Client: A tyrosine sits on a target strand, near a helix rich in lysine and arginine. That site belongs to RelE, the mRNA-degrading endonuclease of a Hyphomicrobiales RelBE toxin-antitoxin system.

The target sequence is: MKSIDQNIAQGYILAMRPVVYSKAAAKALARMQPKRRDAIIASVDAFARGERVDIRKLTGARYYRIRVGQDRVIIDDDGVVLLVLDAGPRGGIYKE

The starting 94-residue minibinder is: MEELLKKLAGNRVFFYEEDGNKGIIYKDENGKYPGDLLEDIKDNKKKIENVKKQLKPALKLYEYVLKNMKLTKRGRKIIEEEIKEIKEILKELE

Folding the sequences together gives this model.
């Protein structure tokens, strides 16, 4: 995928969901090895563009989990805005 | 507007707080996302300019979203808080 088709401003923004990281998630990213942090940001951005990622809905909760190597990213999908709640290795973040 | 959206694509700026100190995760010249405390950014002219270059488009995007998209109550609050944080940081970097 070498380029993304450019659309009018409103259509483009609707196809790319705004992403906001909670302060807790941002702090967790700041403490990670840079390679892991970069991969998480890339995967969340891919999801926000509508691309395929390894995502699951958490059982008994309204949140979603994206797998990124050994890390997991917890997302609250608020319809328009994607809120990243937490990120980190399995077992160290929000439990299913 | 199309050129603005191209500039906003791929740019991510995140805010955090550690022990009462504000921190920012932003894209550096190598395409990596270091985390820096605001106090350390303020001591480095190149970092100030790089952070401003990323914050100003993010602000324009969020203001566009707030004006032009139908947001849930929660979504609107989140975007409004992000706009406020960006404006405060831009003022501190002046």
């Amino acid at each position: 995928m070498k380029s993304i088709d450019q659309n009018i401003a409103q259509g483009y923004i609707l196809a790319m969901r705004p992403v906001v990281y909670s302060k807790a998630a941002a702090k967790a990213l700041a403490r990670m090895q840079p390679k892991r942090r970069d991969a998480i940001i890339a995967s969340v951005d891919a999801f926000a563009r509508g691309e395929r990622v390894d995502i699951r809905k958490l059982t008994g909760a309204r949140y979603y989990r994206i797998r990124v190597g050994q890390d997991r990213v917890i997302i609250d999908d608020d319809g328009v805005v994607l809120l990243v709640l937490d990120a980190g290795p399995r077992g160290g973040i929000y439990k299913e | 507007m199309e050129e603005l959206l191209k500039k906003l694509a791929g740019n991510r700026v995140f805010f955090y707080e550690e022990d009462g100190n504000k921190g920012i995760i932003y894209k550096d010249e190598n395409g990596k996302y270091p985390g820096d405390l605001l106090e350390d950014i303020k001591d480095n002219k190149k970092k100030i300019e790089n952070v401003k270059k990323q914050l100003k488009p993010a602000l324009k995007l969020y203001e566009y979203v707030l004006k032009n998209m139908k947001l849930t109550k929660r979504g609107r609050k989140i975007i409004e808080e992000e706009i406020k944080e960006i404006k405060e940081i831009l003022k501190e970097l002046e």

Consultant: The structures and binding effects here are all computed, and none is measured. Each round makes one swap in the incumbent, the best binder so far.

Client: Should Phe14Leu be avoided?

Consultant: No, it boosts predicted binding and joins the incumbent. On the binder's first strand, phenylalanine lies against target Tyr21 and Ile41. Leucine keeps Tyr21 and trades Ile41 for Ala26, suggesting that a smaller, branched hydrophobic group fits better.

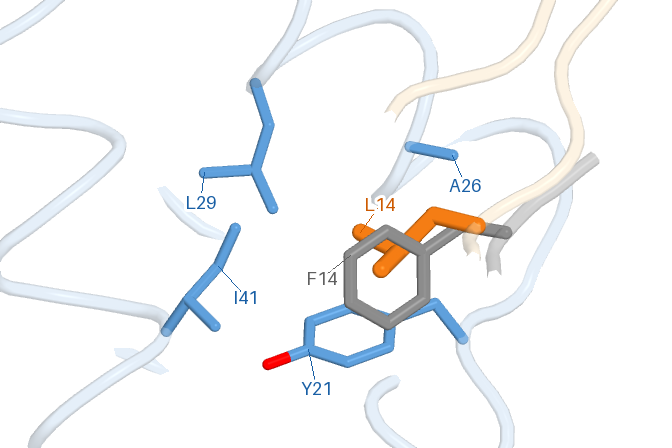
Phe14Leu, with the old side chain gray, the new one orange, and target Tyr21, Ala26, Leu29 and Ile41 blue. Dashes in these pictures mark polar contacts in a single prediction; only those that persist from model to model count as bonds in the text.

Client: Suppose Pro34Glu is introduced. What happens to binding?

Consultant: It likely improves, and the swap is carried forward. Either residue on the third strand only grazes target Arg37, so direct contacts don't explain the gain. It may be indirect: neighboring binder Tyr33 now rests against target Arg37 and Asp38.

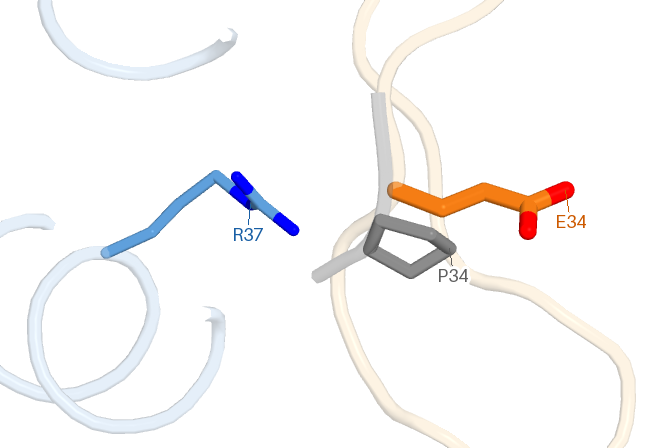
Pro34Glu beside target Arg37.

Client: What does Glu17His mean for target engagement?

Consultant: Probably no change, so the incumbent stays. On the first strand, glutamate skims target Lys27, while histidine skims Lys23 and Lys27. Neither makes a firm contact.

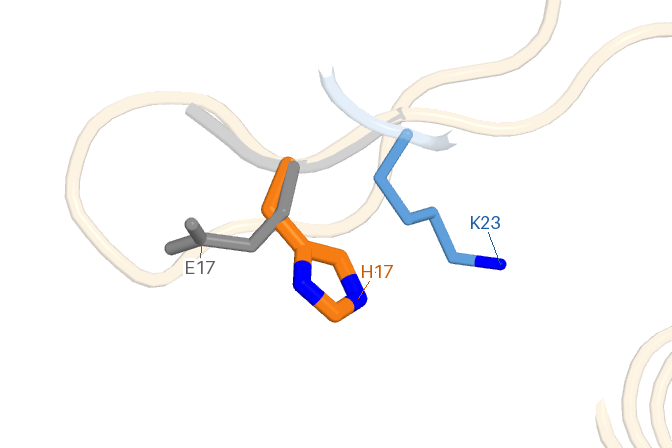
Glu17His near target Lys23.

Client: Would Glu18Lys bind less well than the incumbent?

Consultant: No, it is predicted to bind about as well, and isn't kept. Reversing this first-strand charge removes a salt bridge to target Arg31 and leaves no lasting contact, so that bridge seems dispensable.

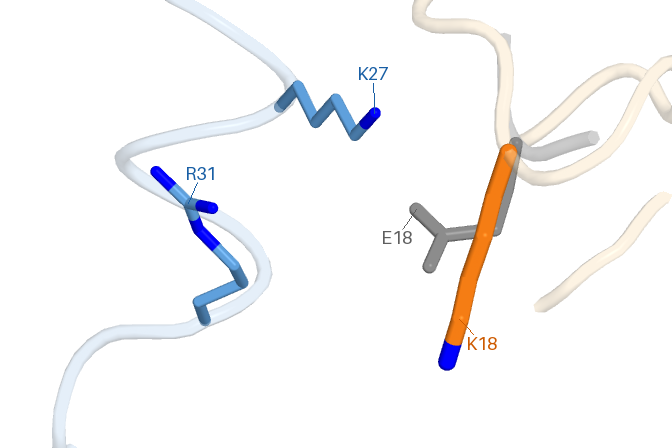
Glu18Lys with target Lys27 and Arg31.

Client: After Leu14Phe, does the binder attach better?

Consultant: No, it is predicted to attach far less well, so leucine stays. The restored ring keeps target Tyr21 and reaches Leu29 and Ile41, but gives up Ala26. Reaching more of the surface apparently doesn't make up for a poorer fit.

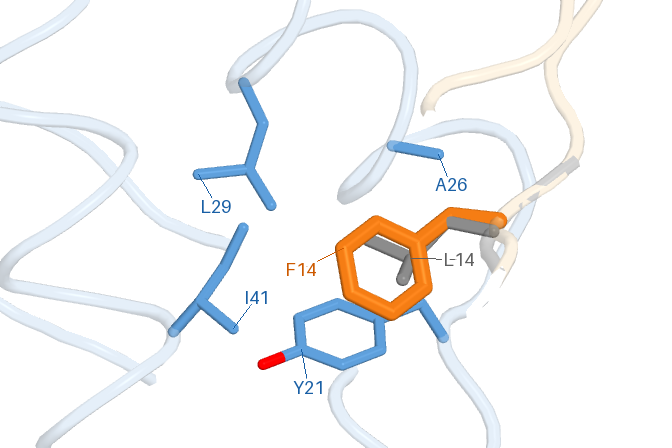
Leu14Phe among target Tyr21, Ala26, Leu29 and Ile41.

Client: Should Leu5Tyr be avoided?

Consultant: Not necessarily; it is neutral in the predictions, and the incumbent stands. Leucine on the first helix touches target Tyr12. The larger tyrosine also reaches Met16, with no evident benefit.

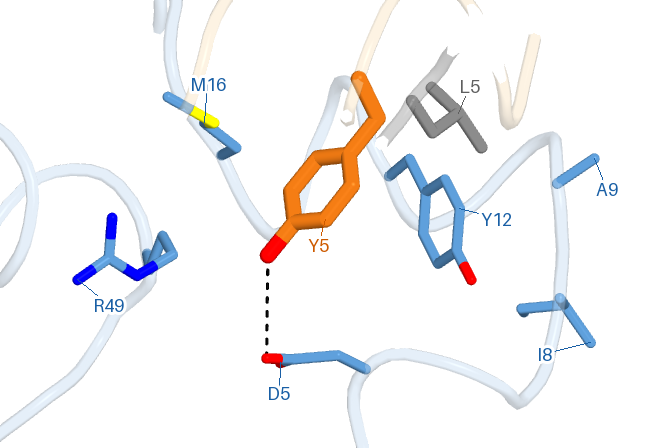
Leu5Tyr near target Ala9, Tyr12 and Met16.

Client: Suppose Ile25Tyr goes in. What happens?

Consultant: Binding probably weakens a great deal. From the second strand, isoleucine nestles against target Ala26, Leu29, Ala30 and Arg37. Tyrosine adds Ile41 and a hydrogen bond to Arg37, but abandons Ala26 and Leu29. Binder Tyr33 also loses its backbone hydrogen bond to target Asp38, so the bulky ring may disturb the surrounding fit. Isoleucine stays.

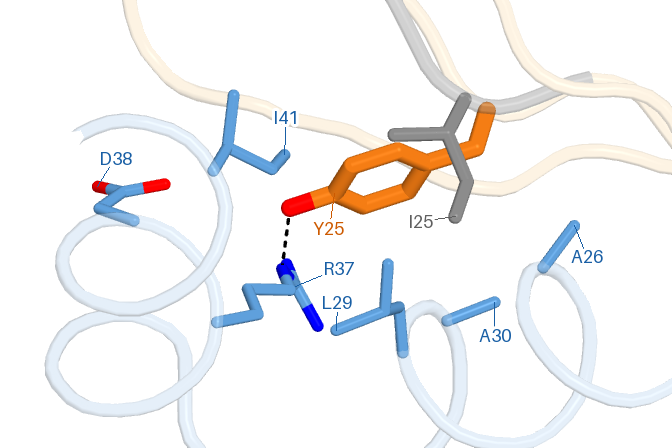
Ile25Tyr among target Ala26, Leu29, Ala30, Arg37 and Ile41.

Client: Predict the consequence of Leu14Tyr for engagement.

Consultant: Probably weaker engagement, so it is dropped. Like phenylalanine, tyrosine meets target Tyr21 and Ile41 but lacks leucine's contact with Ala26. This supports the idea that aromatic rings have the less suitable shape here.

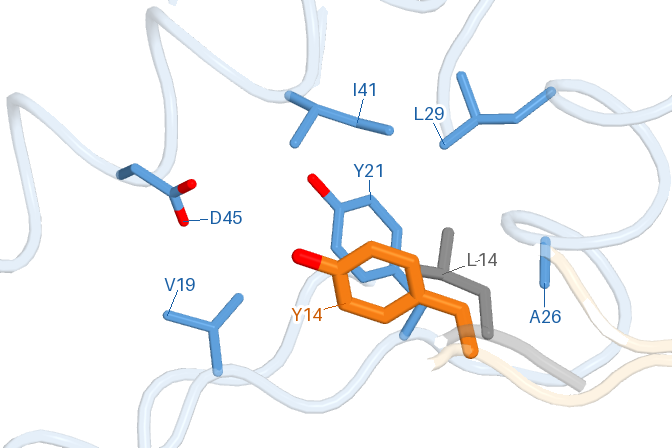
Leu14Tyr with target Tyr21, Ala26, Leu29 and Ile41.

Client: Would Phe15Tyr bind less well than the incumbent?

Consultant: Yes, less well by prediction, so phenylalanine remains. Both first-strand rings merely brush target Ser22, Lys23 and Ala26. The contacts don't explain the cost of the added hydroxyl.

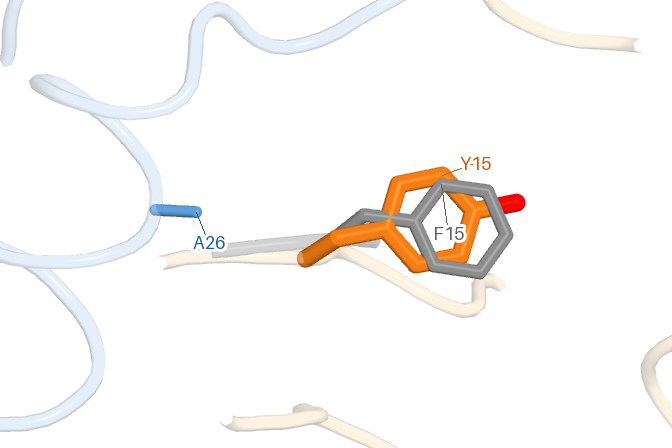
Phe15Tyr beside target Ala26.

Client: Can you say whether the binder attaches better after Leu14Pro?

Consultant: It is expected to attach less well, and leucine stays. Proline touches the same target Tyr21 and Ala26, though binder Arg12 loses contact with target Ile41. The cause may lie in the backbone, since proline lacks an amide hydrogen and often distorts strands.

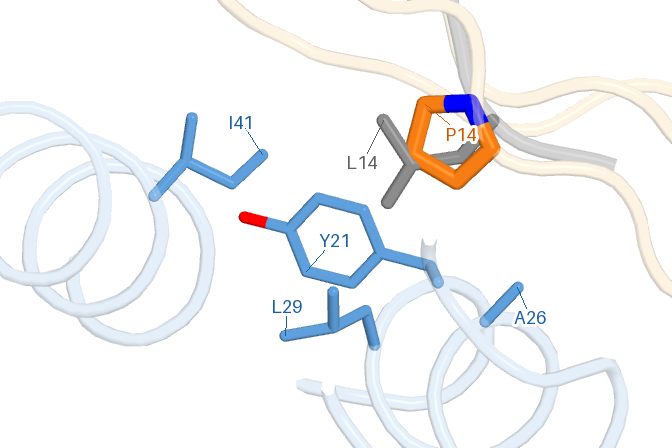
Leu14Pro among target Tyr21, Ala26, Leu29 and Ile41.

Client: Should Tyr33Ile be avoided?

Consultant: Yes, predicted binding drops sharply. This third-strand tyrosine lies across target Arg37, Asp38 and Ile41, while its backbone hydrogen-bonds to Arg37 and Asp38. Isoleucine loses Ile41 and the bond to Asp38. A short, branched side chain probably cannot span this stretch of helix as the ring does, and tyrosine is retained.

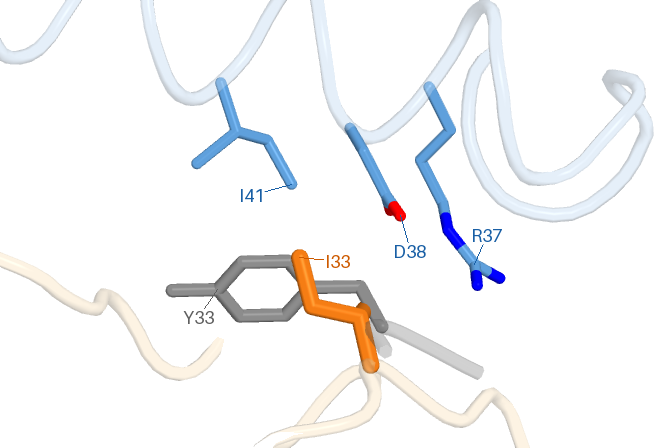
Tyr33Ile against target Arg37, Asp38 and Ile41.

Client: Suppose Arg12Asp is introduced. How does binding respond?

Consultant: Probably with little change, so arginine stays. From a loop, it touches target Val19 and Ile41 and forms a salt bridge with Asp45. Aspartate keeps only Ile41 and puts a like charge near Asp45. Binder Leu14 gains contact with target Ile41, which might compensate.

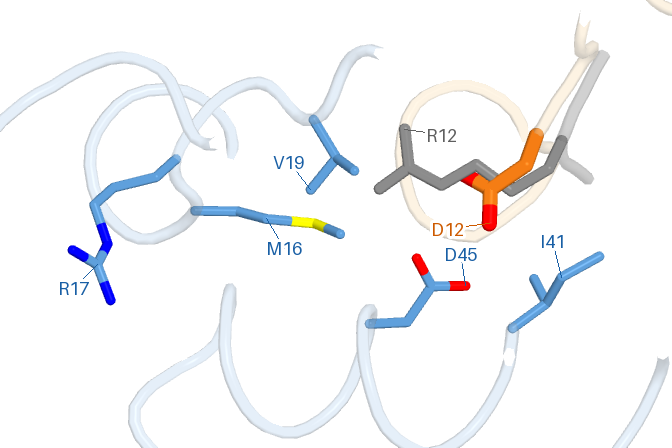
Arg12Asp near target Val19, Ile41 and Asp45.

Client: What do you predict for engagement with Glu85Tyr?

Consultant: Probably no change, and the incumbent holds. On the fourth helix, a salt bridge to target Lys23 gives way to a ring lying against the same lysine. Lysine has both a charged tip and a hydrocarbon stem, so either partner may serve.

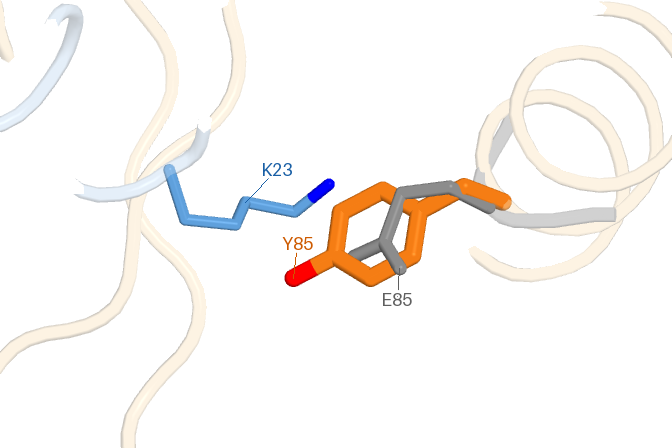
Glu85Tyr beside target Lys23.

Client: Would Thr72Asn bind less well than the incumbent?

Consultant: No, about as well as modelled, and it isn't adopted. Both small polar residues can hydrogen-bond from this loop to target Asp78. That may be enough, although threonine's packing and the backbone bond from binder Gly75 to that aspartate are lost.

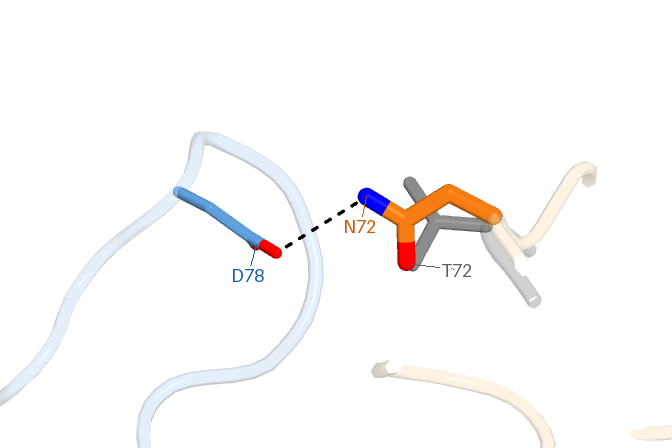
Thr72Asn beside target Asp78.

Client: Does the binder attach better after Glu82Ala?

Consultant: No, predicted attachment is about as before, so the incumbent remains. The fourth-helix glutamate scarcely reaches target Val20, and alanine has no consistent contact. There seems to be little to lose.

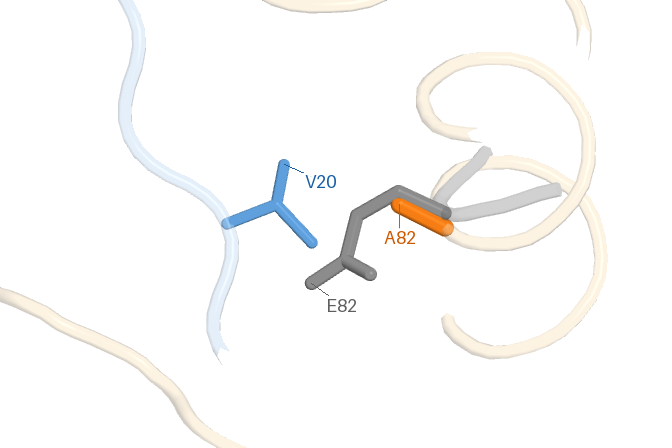
Glu82Ala near target Val20.

Client: Is Leu8Tyr a swap to avoid?

Consultant: Not necessarily; its computed effect is neutral, and it isn't kept. Leucine on the first helix has no stable target contact, whereas tyrosine meets target Met16 and Pro18 and hydrogen-bonds to the backbone of Val19. Binder Tyr62 meanwhile shifts from target Val20 to Pro18. The contacts leave the lack of gain unexplained.

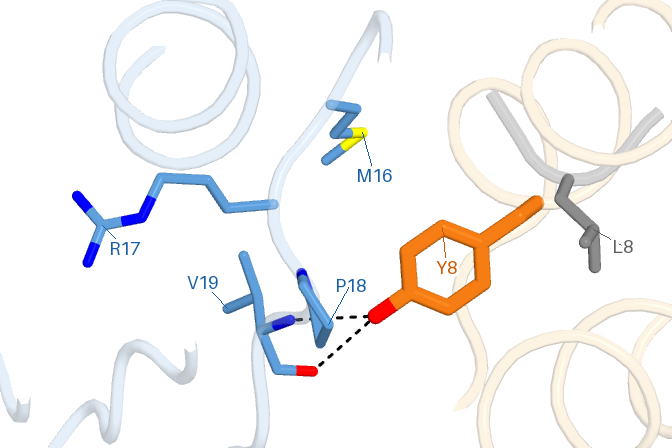
Leu8Tyr with target Met16, Arg17, Pro18 and Val19.

Client: Suppose Tyr64Gln goes in. What happens to binding?

Consultant: Probably very little, leaving the incumbent in place. The third-helix tyrosine leans on target Ala9, while glutamine finds no regular partner. That contact appears to contribute little.

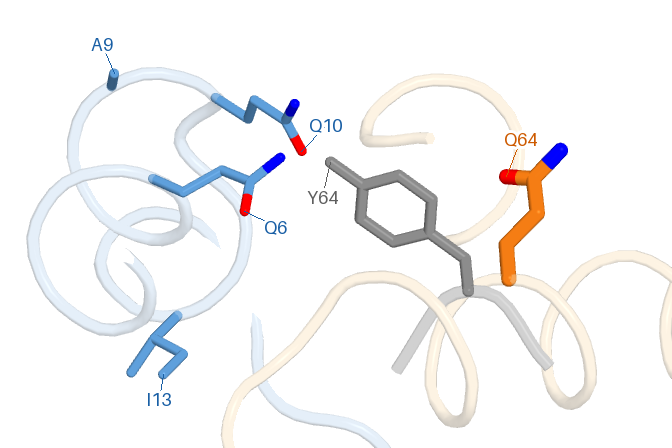
Tyr64Gln near target Ala9, Gln10 and Ile13.

Client: Which design comes out best overall?

Consultant: The one carrying Phe14Leu and Pro34Glu. It is predicted to bind far better than the start, with a confidently modelled interface.

Its sequence is: MEELLKKLAGNRVLFYEEDGNKGIIYKDENGKYEGDLLEDIKDNKKKIENVKKQLKPALKLYEYVLKNMKLTKRGRKIIEEEIKEIKEILKELE

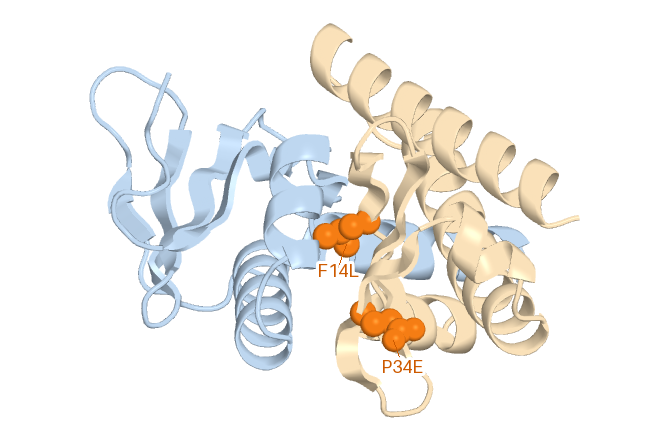
The final complex, with the target pale blue, the binder pale orange, and the side chains changed by Phe14Leu and Pro34Glu as orange spheres.

Client: So what does this target want from a binder?

Consultant: The predictions favor a close fit between the binder's strands and the target surface from Tyr21 to Ile41. At binder position 14 they favor leucine, against target Tyr21 and Ala26. At 25 they favor a compact, branched isoleucine over target Ala26, Leu29 and Ala30, and at 33 a tyrosine ring spanning target Arg37, Asp38 and Ile41. Glutamate is preferred to proline at binder position 34, and phenylalanine to tyrosine at 15, for less clear reasons.

They disfavor aromatic rings or proline at 14, tyrosine at 25 and isoleucine at 33. The salt bridges from binder positions 12, 18 and 85 each appear replaceable on their own, and extra contacts from the first helix bring no predicted gain. Side-chain shape on the strands seems to matter most.